The target is a gamma-glutamylcyclotransferase AIG2-like domain-containing protein.

Target sequence: MSKTIVAVYGTLLSGLHNHTLLEMHPDEVKFLGKGLADFYAIMYSAGGFPILSFVEPEYRPVVELYEVGEKTLKLLDQLEGYPGWYDRQERNFIGQTGEKIRAFIYFQNHAQDLDVVPLGDWRKYREGGNR

Starting binder sequence: MKFDIENLEEYINKEVYPRVPGRSEEDREILERLIEFYKENPEEGKSVYSLPKALYKLGLPQSKAEYFAYLILKAAGFSDKEIEKIIDEAMQ

Predicted complex (target, then binder):
């Protein structure tokens, strides 16, 4: 059975409403910690969730890193409509102790006319004041 | 402007079709079925929370259903914070 590392930055973050997908098959999921992208992207807000894009990058996204099995990866792909709606790419991340981690991250490049999430940090943006 | 079933088709035509690559026949059919669903179930239109769930049940991936709901609710005059709360509660 193959394992995959995914970086999540939106509604899949711990405590947010889609995180339960990472809990449905707990024997194949391991939380690896918080991470920071070792690349630049832009994060937009669509009210209840972010959209990550590589077009006009500005910030390094703030993420949580999970090792997941095939059942969980399928659930994430279904959530994101991969392929077709979101795509995913393998990219470099820096973990909490400075370790380099390769992980897949979901994105789409065609969002427009949306507000930018400062610092690429969705959790902090949700906690912020008036939006 | 609040969510109003009689304006749903207008919101879809003006705000959803131009802003997403949802011009596929599949997306168009789903949006037409959404309009039909609310015409056939007017009590569901009294609750704005039915919108993201209905889009999901009609066949959109969850993240796409949430995005289409966002565009429709934005057209109807909801703020981003209001839409966030609606989506969070509807999709639990």

All structures and effects on binding described here are computed, and none has been measured.

Trial 1 introduces V48P in helix 4 of the binder, where Val48 makes no lasting contact with the target. The substitution is predicted to be tolerated but brings no clear gain, so the starting design is retained. Proline also stays clear of the target, which probably explains the lack of effect.

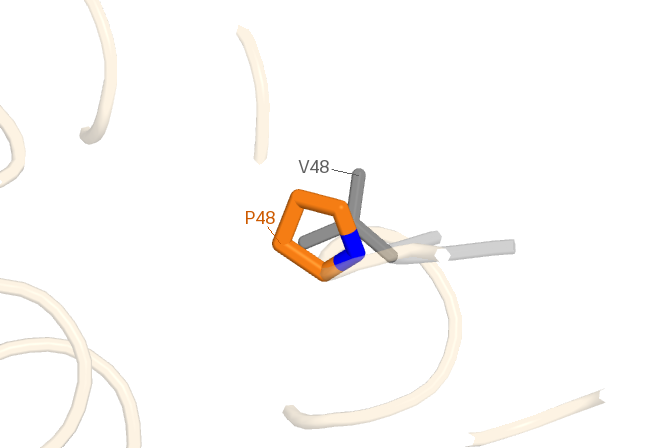
V48P, with no target residue near enough to draw; close-ups show the old side chain in gray, the new one in orange and target residues in blue. Throughout, dashed lines are the polar contacts of just the one model drawn; the text counts only contacts that most of the models share.

Trial 2 tests E84Q in helix 6. Binder Glu84 rests against target Gly48 and forms salt bridges with target Arg126 and Arg131. Predicted affinity is essentially unchanged, and the substitution is not kept. Glutamine lies against target Gly47, Gly48 and Arg126, suggesting that a neutral side chain of similar shape can do without the salt bridges.

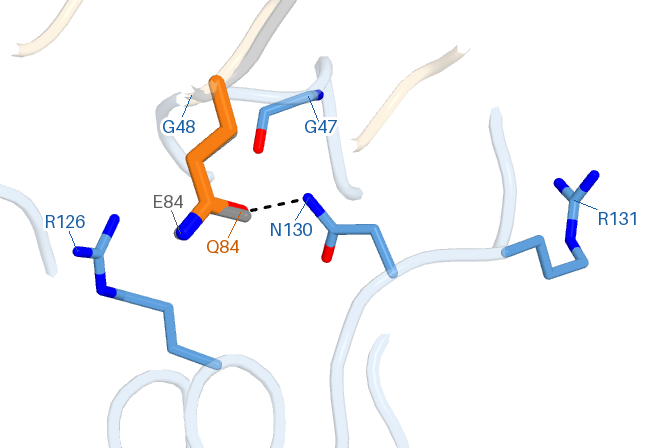
E84Q beside target Gly47, Gly48, Arg126, Asn130 and Arg131.

Trial 3 combines E66R+E84V. Binder Glu66, in helix 5, touches target Phe49, while binder Glu84 pairs with the two target arginines. The combination is predicted to be severely damaging and is discarded. The binder can no longer be placed reliably on the target, so new contacts cannot be assigned. Removing two acids and adding a positive charge may suit this arginine-bearing surface poorly, but neither substitution can be blamed alone.

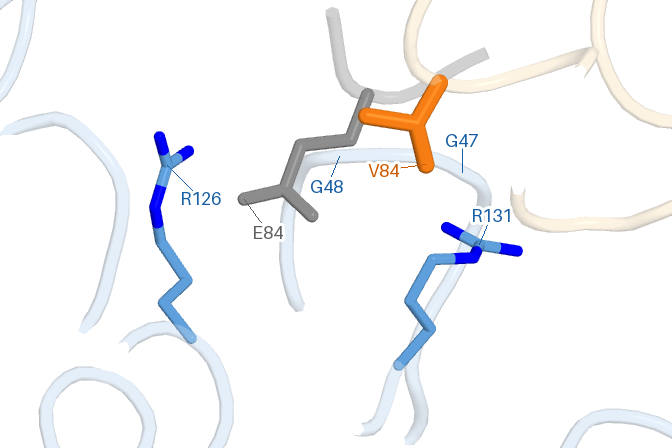
E84V with target Gly47, Gly48, Arg126 and Arg131.

Trial 4 makes K46S+E84Q+I87L. Binder Lys46, in helix 3, has no regular target partner; in helix 6, Glu84 holds its salt bridges and Ile87 only grazes target His17 and Phe49. Predicted affinity increases, making this the best design so far. Binder Leu87 now sits against target Phe49, and binder Gln84 against target Gly48 and Arg126. Binder Ser46 stays off the interface, and binder Pro21 loses contact with target Trp85. Since E84Q alone has little effect, a better fit of leucine to the aromatic ring is a plausible cause, although it is not isolated.

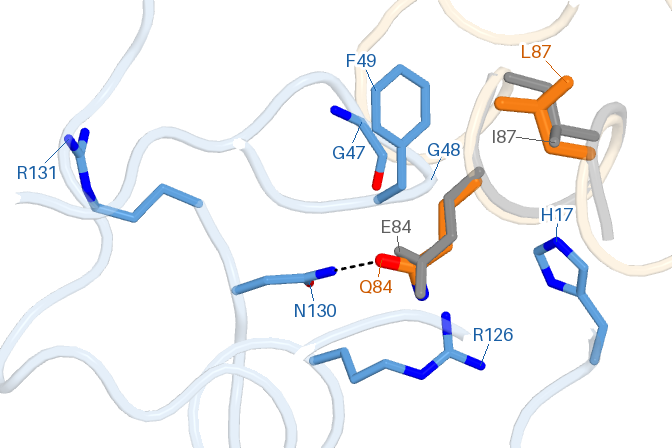
E84Q+I87L among target His17, Gly48, Phe49, Arg126 and Arg131.

Trial 5 alters helix 6 with D80F+M91L. Binder Asp80 touches target Gly47 and lies near the like-charged target Asp115, while binder Met91 brushes target His17. Predicted affinity decreases sharply, and the pair is dropped. No dependable bound arrangement emerges. Any relief of charge repulsion is apparently outweighed, perhaps by the bulk of phenylalanine or the loss of the flexible methionine.

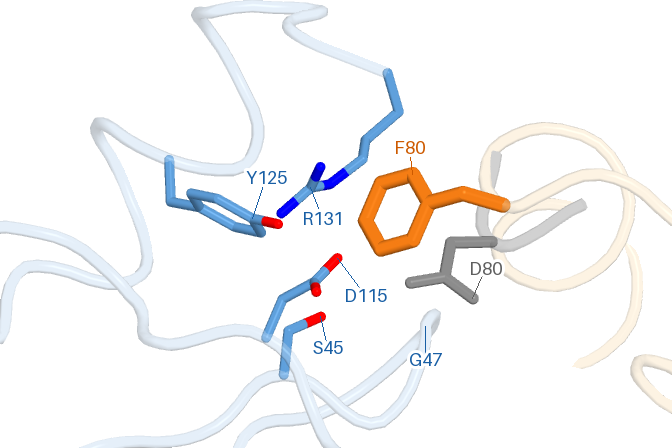
D80F near target Ser45, Gly47, Asp115, Tyr125 and Arg131.

Trial 6 places Q62L in helix 5, where binder Gln62 hydrogen-bonds to target Asn18 and touches target Leu79. The substitution is predicted to be advantageous and is carried forward. Leucine gives up the bond to Asn18 but lies against Leu79 and forms a backbone-to-backbone hydrogen bond with it. Binder Ser63 also gains contact with target Leu79, and binder Tyr70 with target Phe49. A nonpolar neighbor for the target leucine seems to be worth more than the lost polar bond.

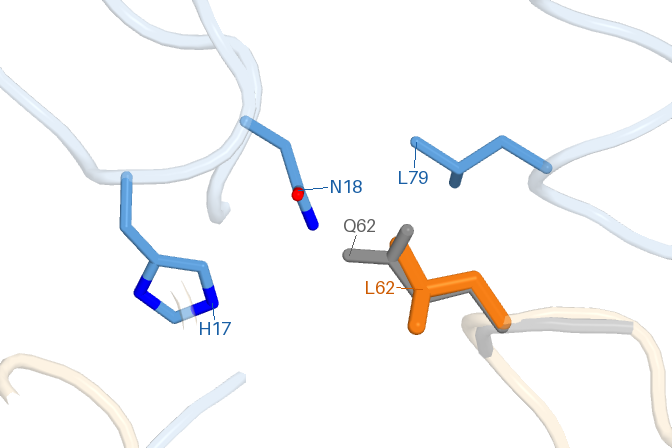
Q62L with target His17, Asn18 and Leu79.

Trial 7 changes two binder loop residues through V20Q+P61A. Val20 has no persistent target contact, whereas Pro61 leans on target Gly81. The pair is predicted to be very harmful and is not retained. Binder Gln20 finds no partner, binder Ala61 only skims target Gln78, Leu79 and Gly81, and binder Ser63 loses its packing against target Leu79 and Glu80 along with its hydrogen bond to the Glu80 backbone. The rigid proline may position the start of helix 5, though an effect of V20Q cannot be excluded.

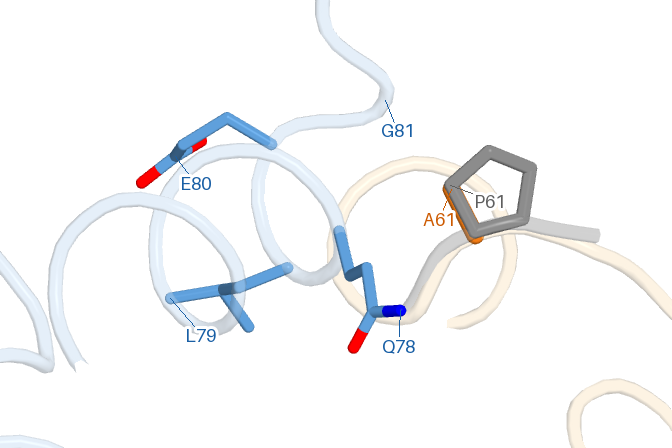
P61A alongside target Gln78, Leu79, Glu80 and Gly81.

Trial 8 tests S63N+L87Y. Binder Ser63, in helix 5, nestles against target Leu79 and Glu80, hydrogen-bonding to their backbone and to target Trp85. Binder Leu87 covers target Gly48 and Phe49. A large decrease in predicted affinity follows, and both substitutions are rejected. The binder's position becomes too uncertain to read contacts from. Both replacements are larger, so crowding at either site is a possible cause.

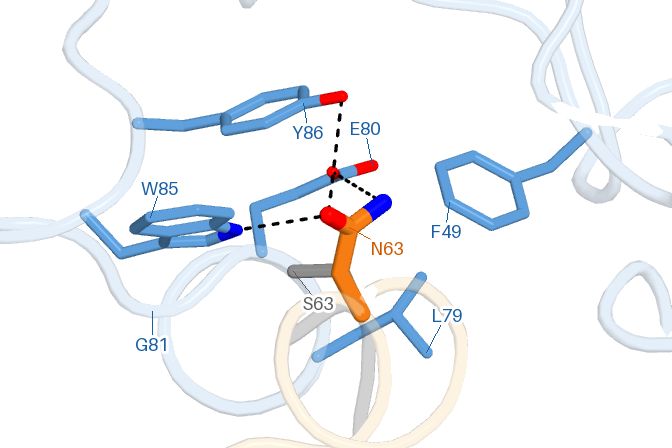
S63N surrounded by target Phe49, Leu79, Glu80, Gly81, Trp85 and Tyr86.

Trial 9 introduces K81L in helix 6, where binder Lys81 has no consistent contact with the target. It is predicted to be helpful and joins the best design so far. Leucine makes only glancing contact with target Asn130, too little to explain the gain. Removing a positive charge in the neighborhood of target Arg126 and Arg131 might contribute.

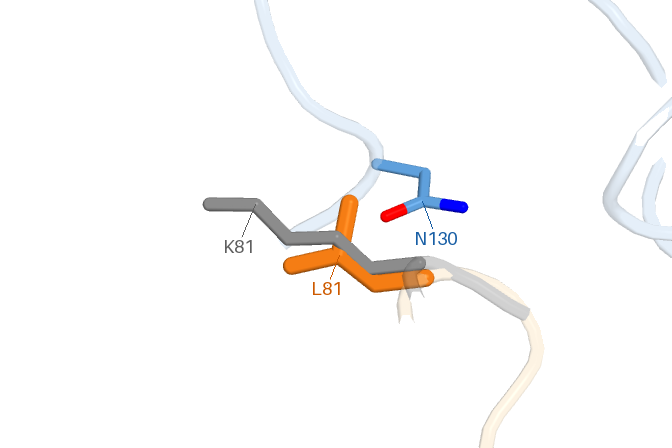
K81L beside target Asn130.

Trial 10 applies D80S+L81F+Q92N. Binder Asp80 lies on target Gly47 near Asp115, while binder Leu81 and the terminal Gln92 lightly touch target Asn130 and His17, respectively. The set is predicted to be strongly damaging and is discarded. Serine scarcely reaches target Gly47, Asp115 and Arg131, phenylalanine lies against target Gly129 and Arg131, and asparagine has no stable contact. Binder Arg19 gains a salt bridge to target Asp113, and binder Tyr70 trades target Phe49 for Gly47. Binder Ser63 and Gln84 lose packing against target Leu79 and Arg126, respectively. The scattered losses may outweigh the gains.

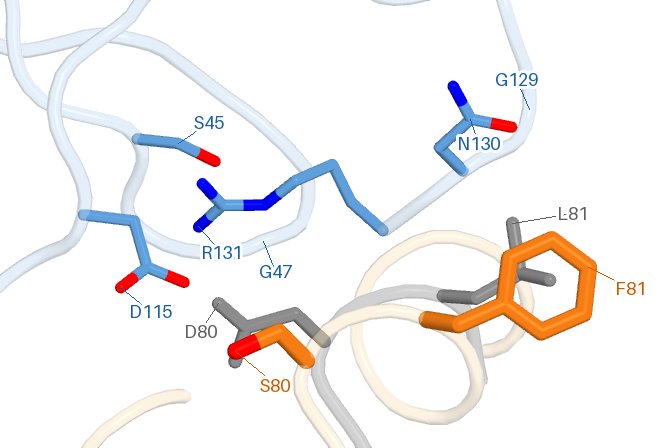
D80S+L81F with target Gly47, Asp115, Gly129, Asn130 and Arg131.

Trial 11 makes F3L+L62M. Binder Phe3 is a loop residue with no regular target partner, and binder Leu62 meets target Leu79 through packing and a backbone hydrogen bond. Predicted affinity increases, and both substitutions are kept. Binder Leu3 stays off the interface, while binder Met62 retains the packing without the backbone bond. Binder Ser63 no longer packs against target Leu79, but binder Glu66 gains contact with target His17 and a hydrogen bond to target Asn18. Flexible methionine may let helix 5 settle more favorably, although F3L could share the credit.

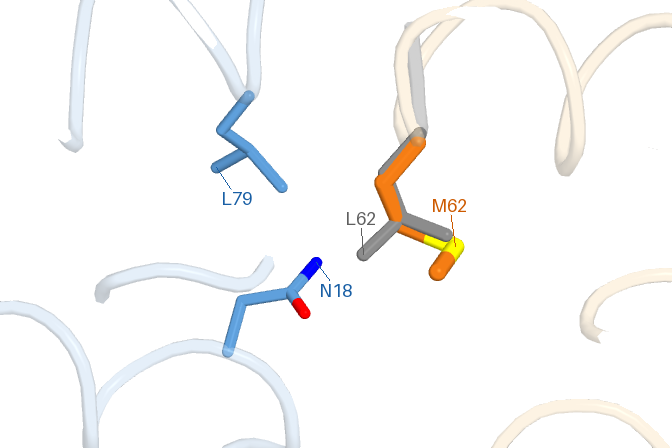
L62M with target Asn18 and Leu79.

Trial 12 replaces two acids through E66Q+D88Y. Binder Glu66 hydrogen-bonds to target His17 and Asn18 and rests against His17 and Phe49. Binder Asp88, in helix 6, hydrogen-bonds to target His17 and forms a salt bridge with target Arg126. The pair is predicted to be highly harmful and is dropped. Glutamine keeps the hydrogen bonds without the packing, and tyrosine lies on target Leu16 and His17 without aspartate's polar links. The binder shifts: its Tyr67 moves from target Ile51 to Ala46, its Ser63 rearranges on target Leu79 and Glu80, and its Pro21 leaves target Trp85. The lost salt bridge or the added bulk could drive this movement.

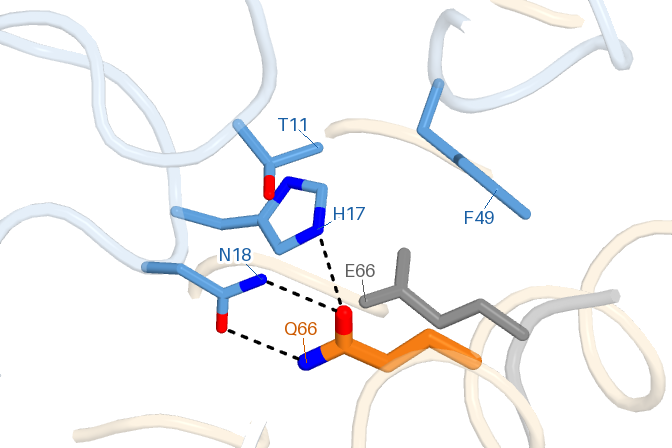
E66Q among target Thr11, His17, Asn18 and Phe49.

Trial 13 tests Y70T in helix 5, where binder Tyr70 spans target Ala46, Phe49 and Leu114. Predicted affinity decreases steeply, so tyrosine stays. Threonine hardly reaches target Ala46 and Phe49. Binder Pro21 also loses contact with target Trp85, and binder Gln84 loses a hydrogen bond to target Arg131. The short side chain probably leaves this nonpolar patch poorly covered.

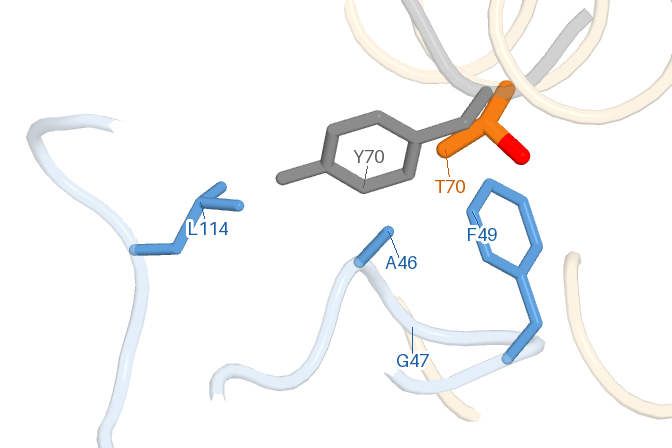
Y70T facing target Ala46, Gly47, Phe49 and Leu114.

Trial 14 combines N13R+K39R+M62Q. Binder Asn13 and Lys39, in helices 1 and 2, make no lasting target contacts, while binder Met62 lies against target Leu79. The combination is predicted to be damaging and is not adopted. Neither new arginine engages the target. Glutamine touches target Leu79 and restores the hydrogen bond to target Asn18, but binder Tyr70 loses target Phe49. The return of a polar residue at binder position 62 is the likely cost, in keeping with trial 6.

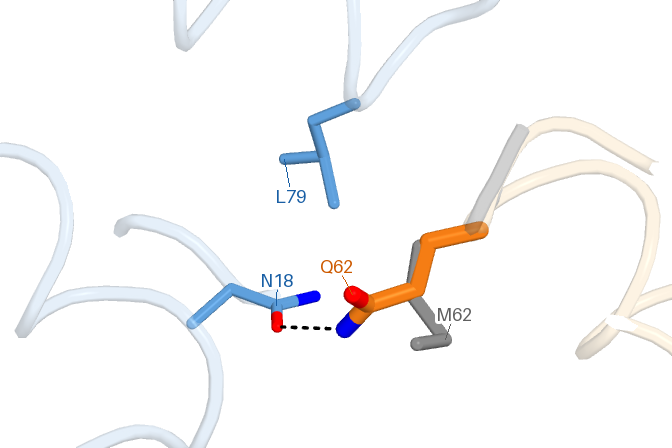
M62Q beside target Asn18 and Leu79.

Trial 15 introduces L81I+Q84R. In the best design so far, binder Leu81 touches target Gly129, and binder Gln84 lies against target Gly48 and Arg126 while hydrogen-bonding to Arg131. The result is a large decrease in predicted affinity, and neither substitution is kept. Isoleucine makes no stable contact, and binder Leu87 loses target Gly48. The new arginine touches target Gly47, Gly48 and Arg126 and bonds to the Arg126 backbone, but it brings two positive charges together. Their repulsion may add to the cost of the lost packing.

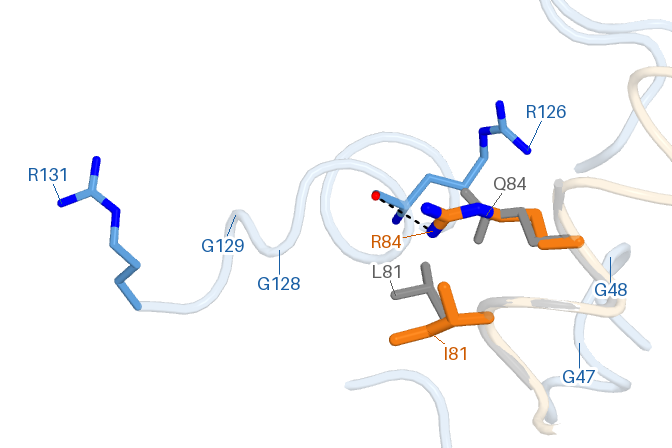
L81I+Q84R with target Gly47, Gly48, Arg126, Gly129 and Arg131.

Trial 16 makes E66D+Y70W. Binder Glu66 engages target His17, Asn18 and Phe49, and binder Tyr70 covers target Ala46, Phe49 and Leu114. The pair is predicted to be severely damaging and is rejected. Aspartate keeps only the Phe49 contact, probably being too short for the hydrogen bonds. Tryptophan touches target Ala46, Gly47 and Leu114 and bonds to the Ala46 backbone, but misses Phe49. Binder Gln84 loses its bond to target Arg131, and binder Leu87 its contact with target Gly48. Preserving chemical class seems insufficient at one or both positions.

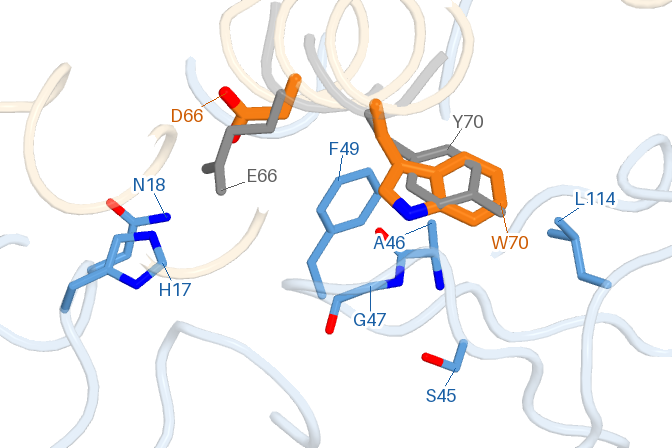
E66D+Y70W among target His17, Asn18, Ala46, Gly47, Phe49 and Leu114.

Trial 17 tests M62Q alone, replacing the binder methionine that rests on target Leu79. The substitution is predicted to be harmful, and methionine is retained. Glutamine again touches target Leu79 and bonds to target Asn18, while binder Tyr70 and Pro21 lose target Phe49 and Trp85, respectively. This substitution could therefore account for trial 14, and the result supports a nonpolar preference here.

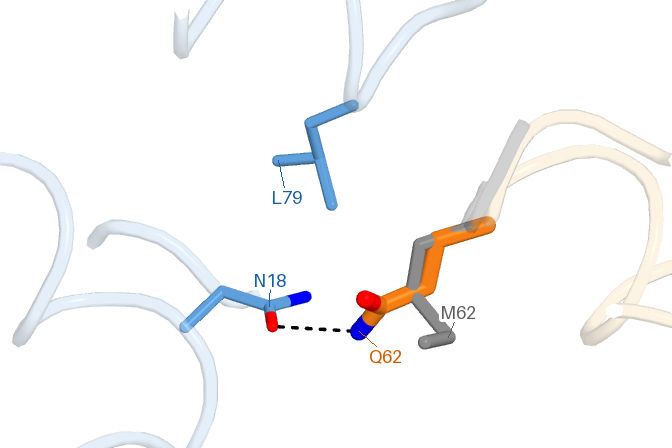
M62Q with target Asn18 and Leu79.

Trial 18 applies I5V+Y17E+S47N. Binder Ile5 and Tyr17 lie in helix 1 and binder Ser47 in a loop, none in regular contact with the target. Predicted affinity decreases greatly, and the set is discarded. The replacements also stay off the interface. Binder Arg19 gains a salt bridge to target Asp113, but binder Glu66 loses its bond to target Asn18 and binder Tyr70 leaves target Phe49. Direct contacts at the substituted sites offer no explanation; a disturbance of the binder's own fold is possible.

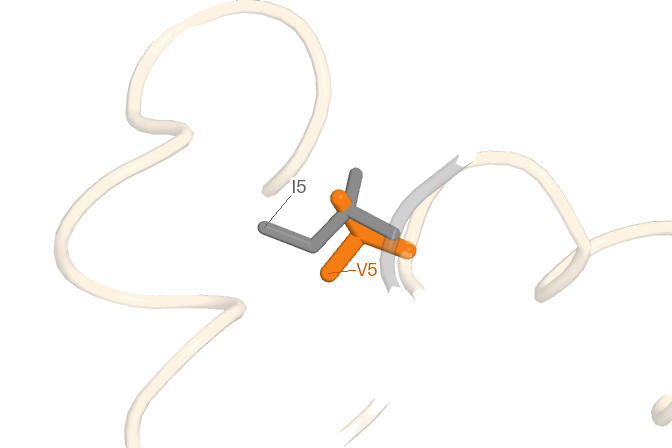
I5V, with no target residue near enough to draw.

The best design overall comes from trial 11 and carries F3L+K46S+Q62M+K81L+E84Q+I87L relative to the start. Its predicted binding is much improved, and its interface is modelled with confidence.

Final binder sequence: MKLDIENLEEYINKEVYPRVPGRSEEDREILERLIEFYKENPEEGSSVYSLPKALYKLGLPMSKAEYFAYLILKAAGFSDLEIQKILDEAMQ

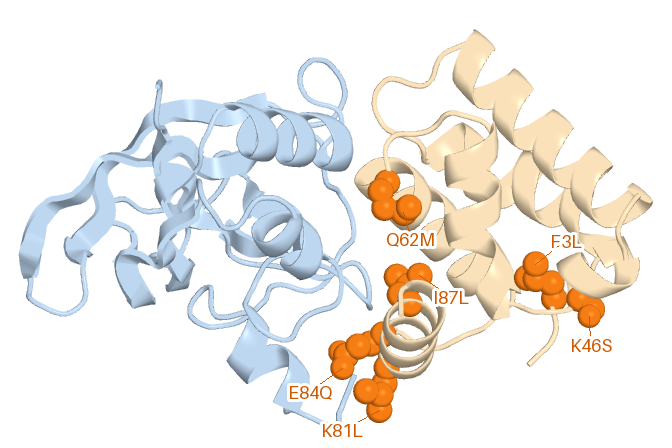
The whole final complex, with the target in pale blue, the binder in pale orange and side chains that differ from the start as orange spheres.

The predictions favor an interface carried by binder helices 5 and 6. Single substitutions give the clearest evidence: a nonpolar side chain, leucine or methionine, at position 62 against target Leu79; tyrosine over the small threonine at 70, across target Ala46, Phe49 and Leu114; leucine over lysine at 81; and either glutamate or glutamine at 84. Combined substitutions suggest, less firmly, proline at 61 against target Gly81, a small hydrogen-bonding serine at 63 for the backbone of target Leu79 and Glu80, glutamate at 66 to reach target His17 and Asn18, leucine at 87 on target Phe49, and aspartates at 80 and 88, the latter paired with target Arg126. Binder Tyr67 covers target Phe49, Ile51 and Trp85, but is never varied.

The predictions disfavor glutamine at binder position 62 despite its hydrogen bond. With the same caution about combined substitutions, they also argue against arginine at 66 or 84 and bulky aromatic residues at 80, 81, 87 or 88, and against assuming that residues outside the interface are free to change.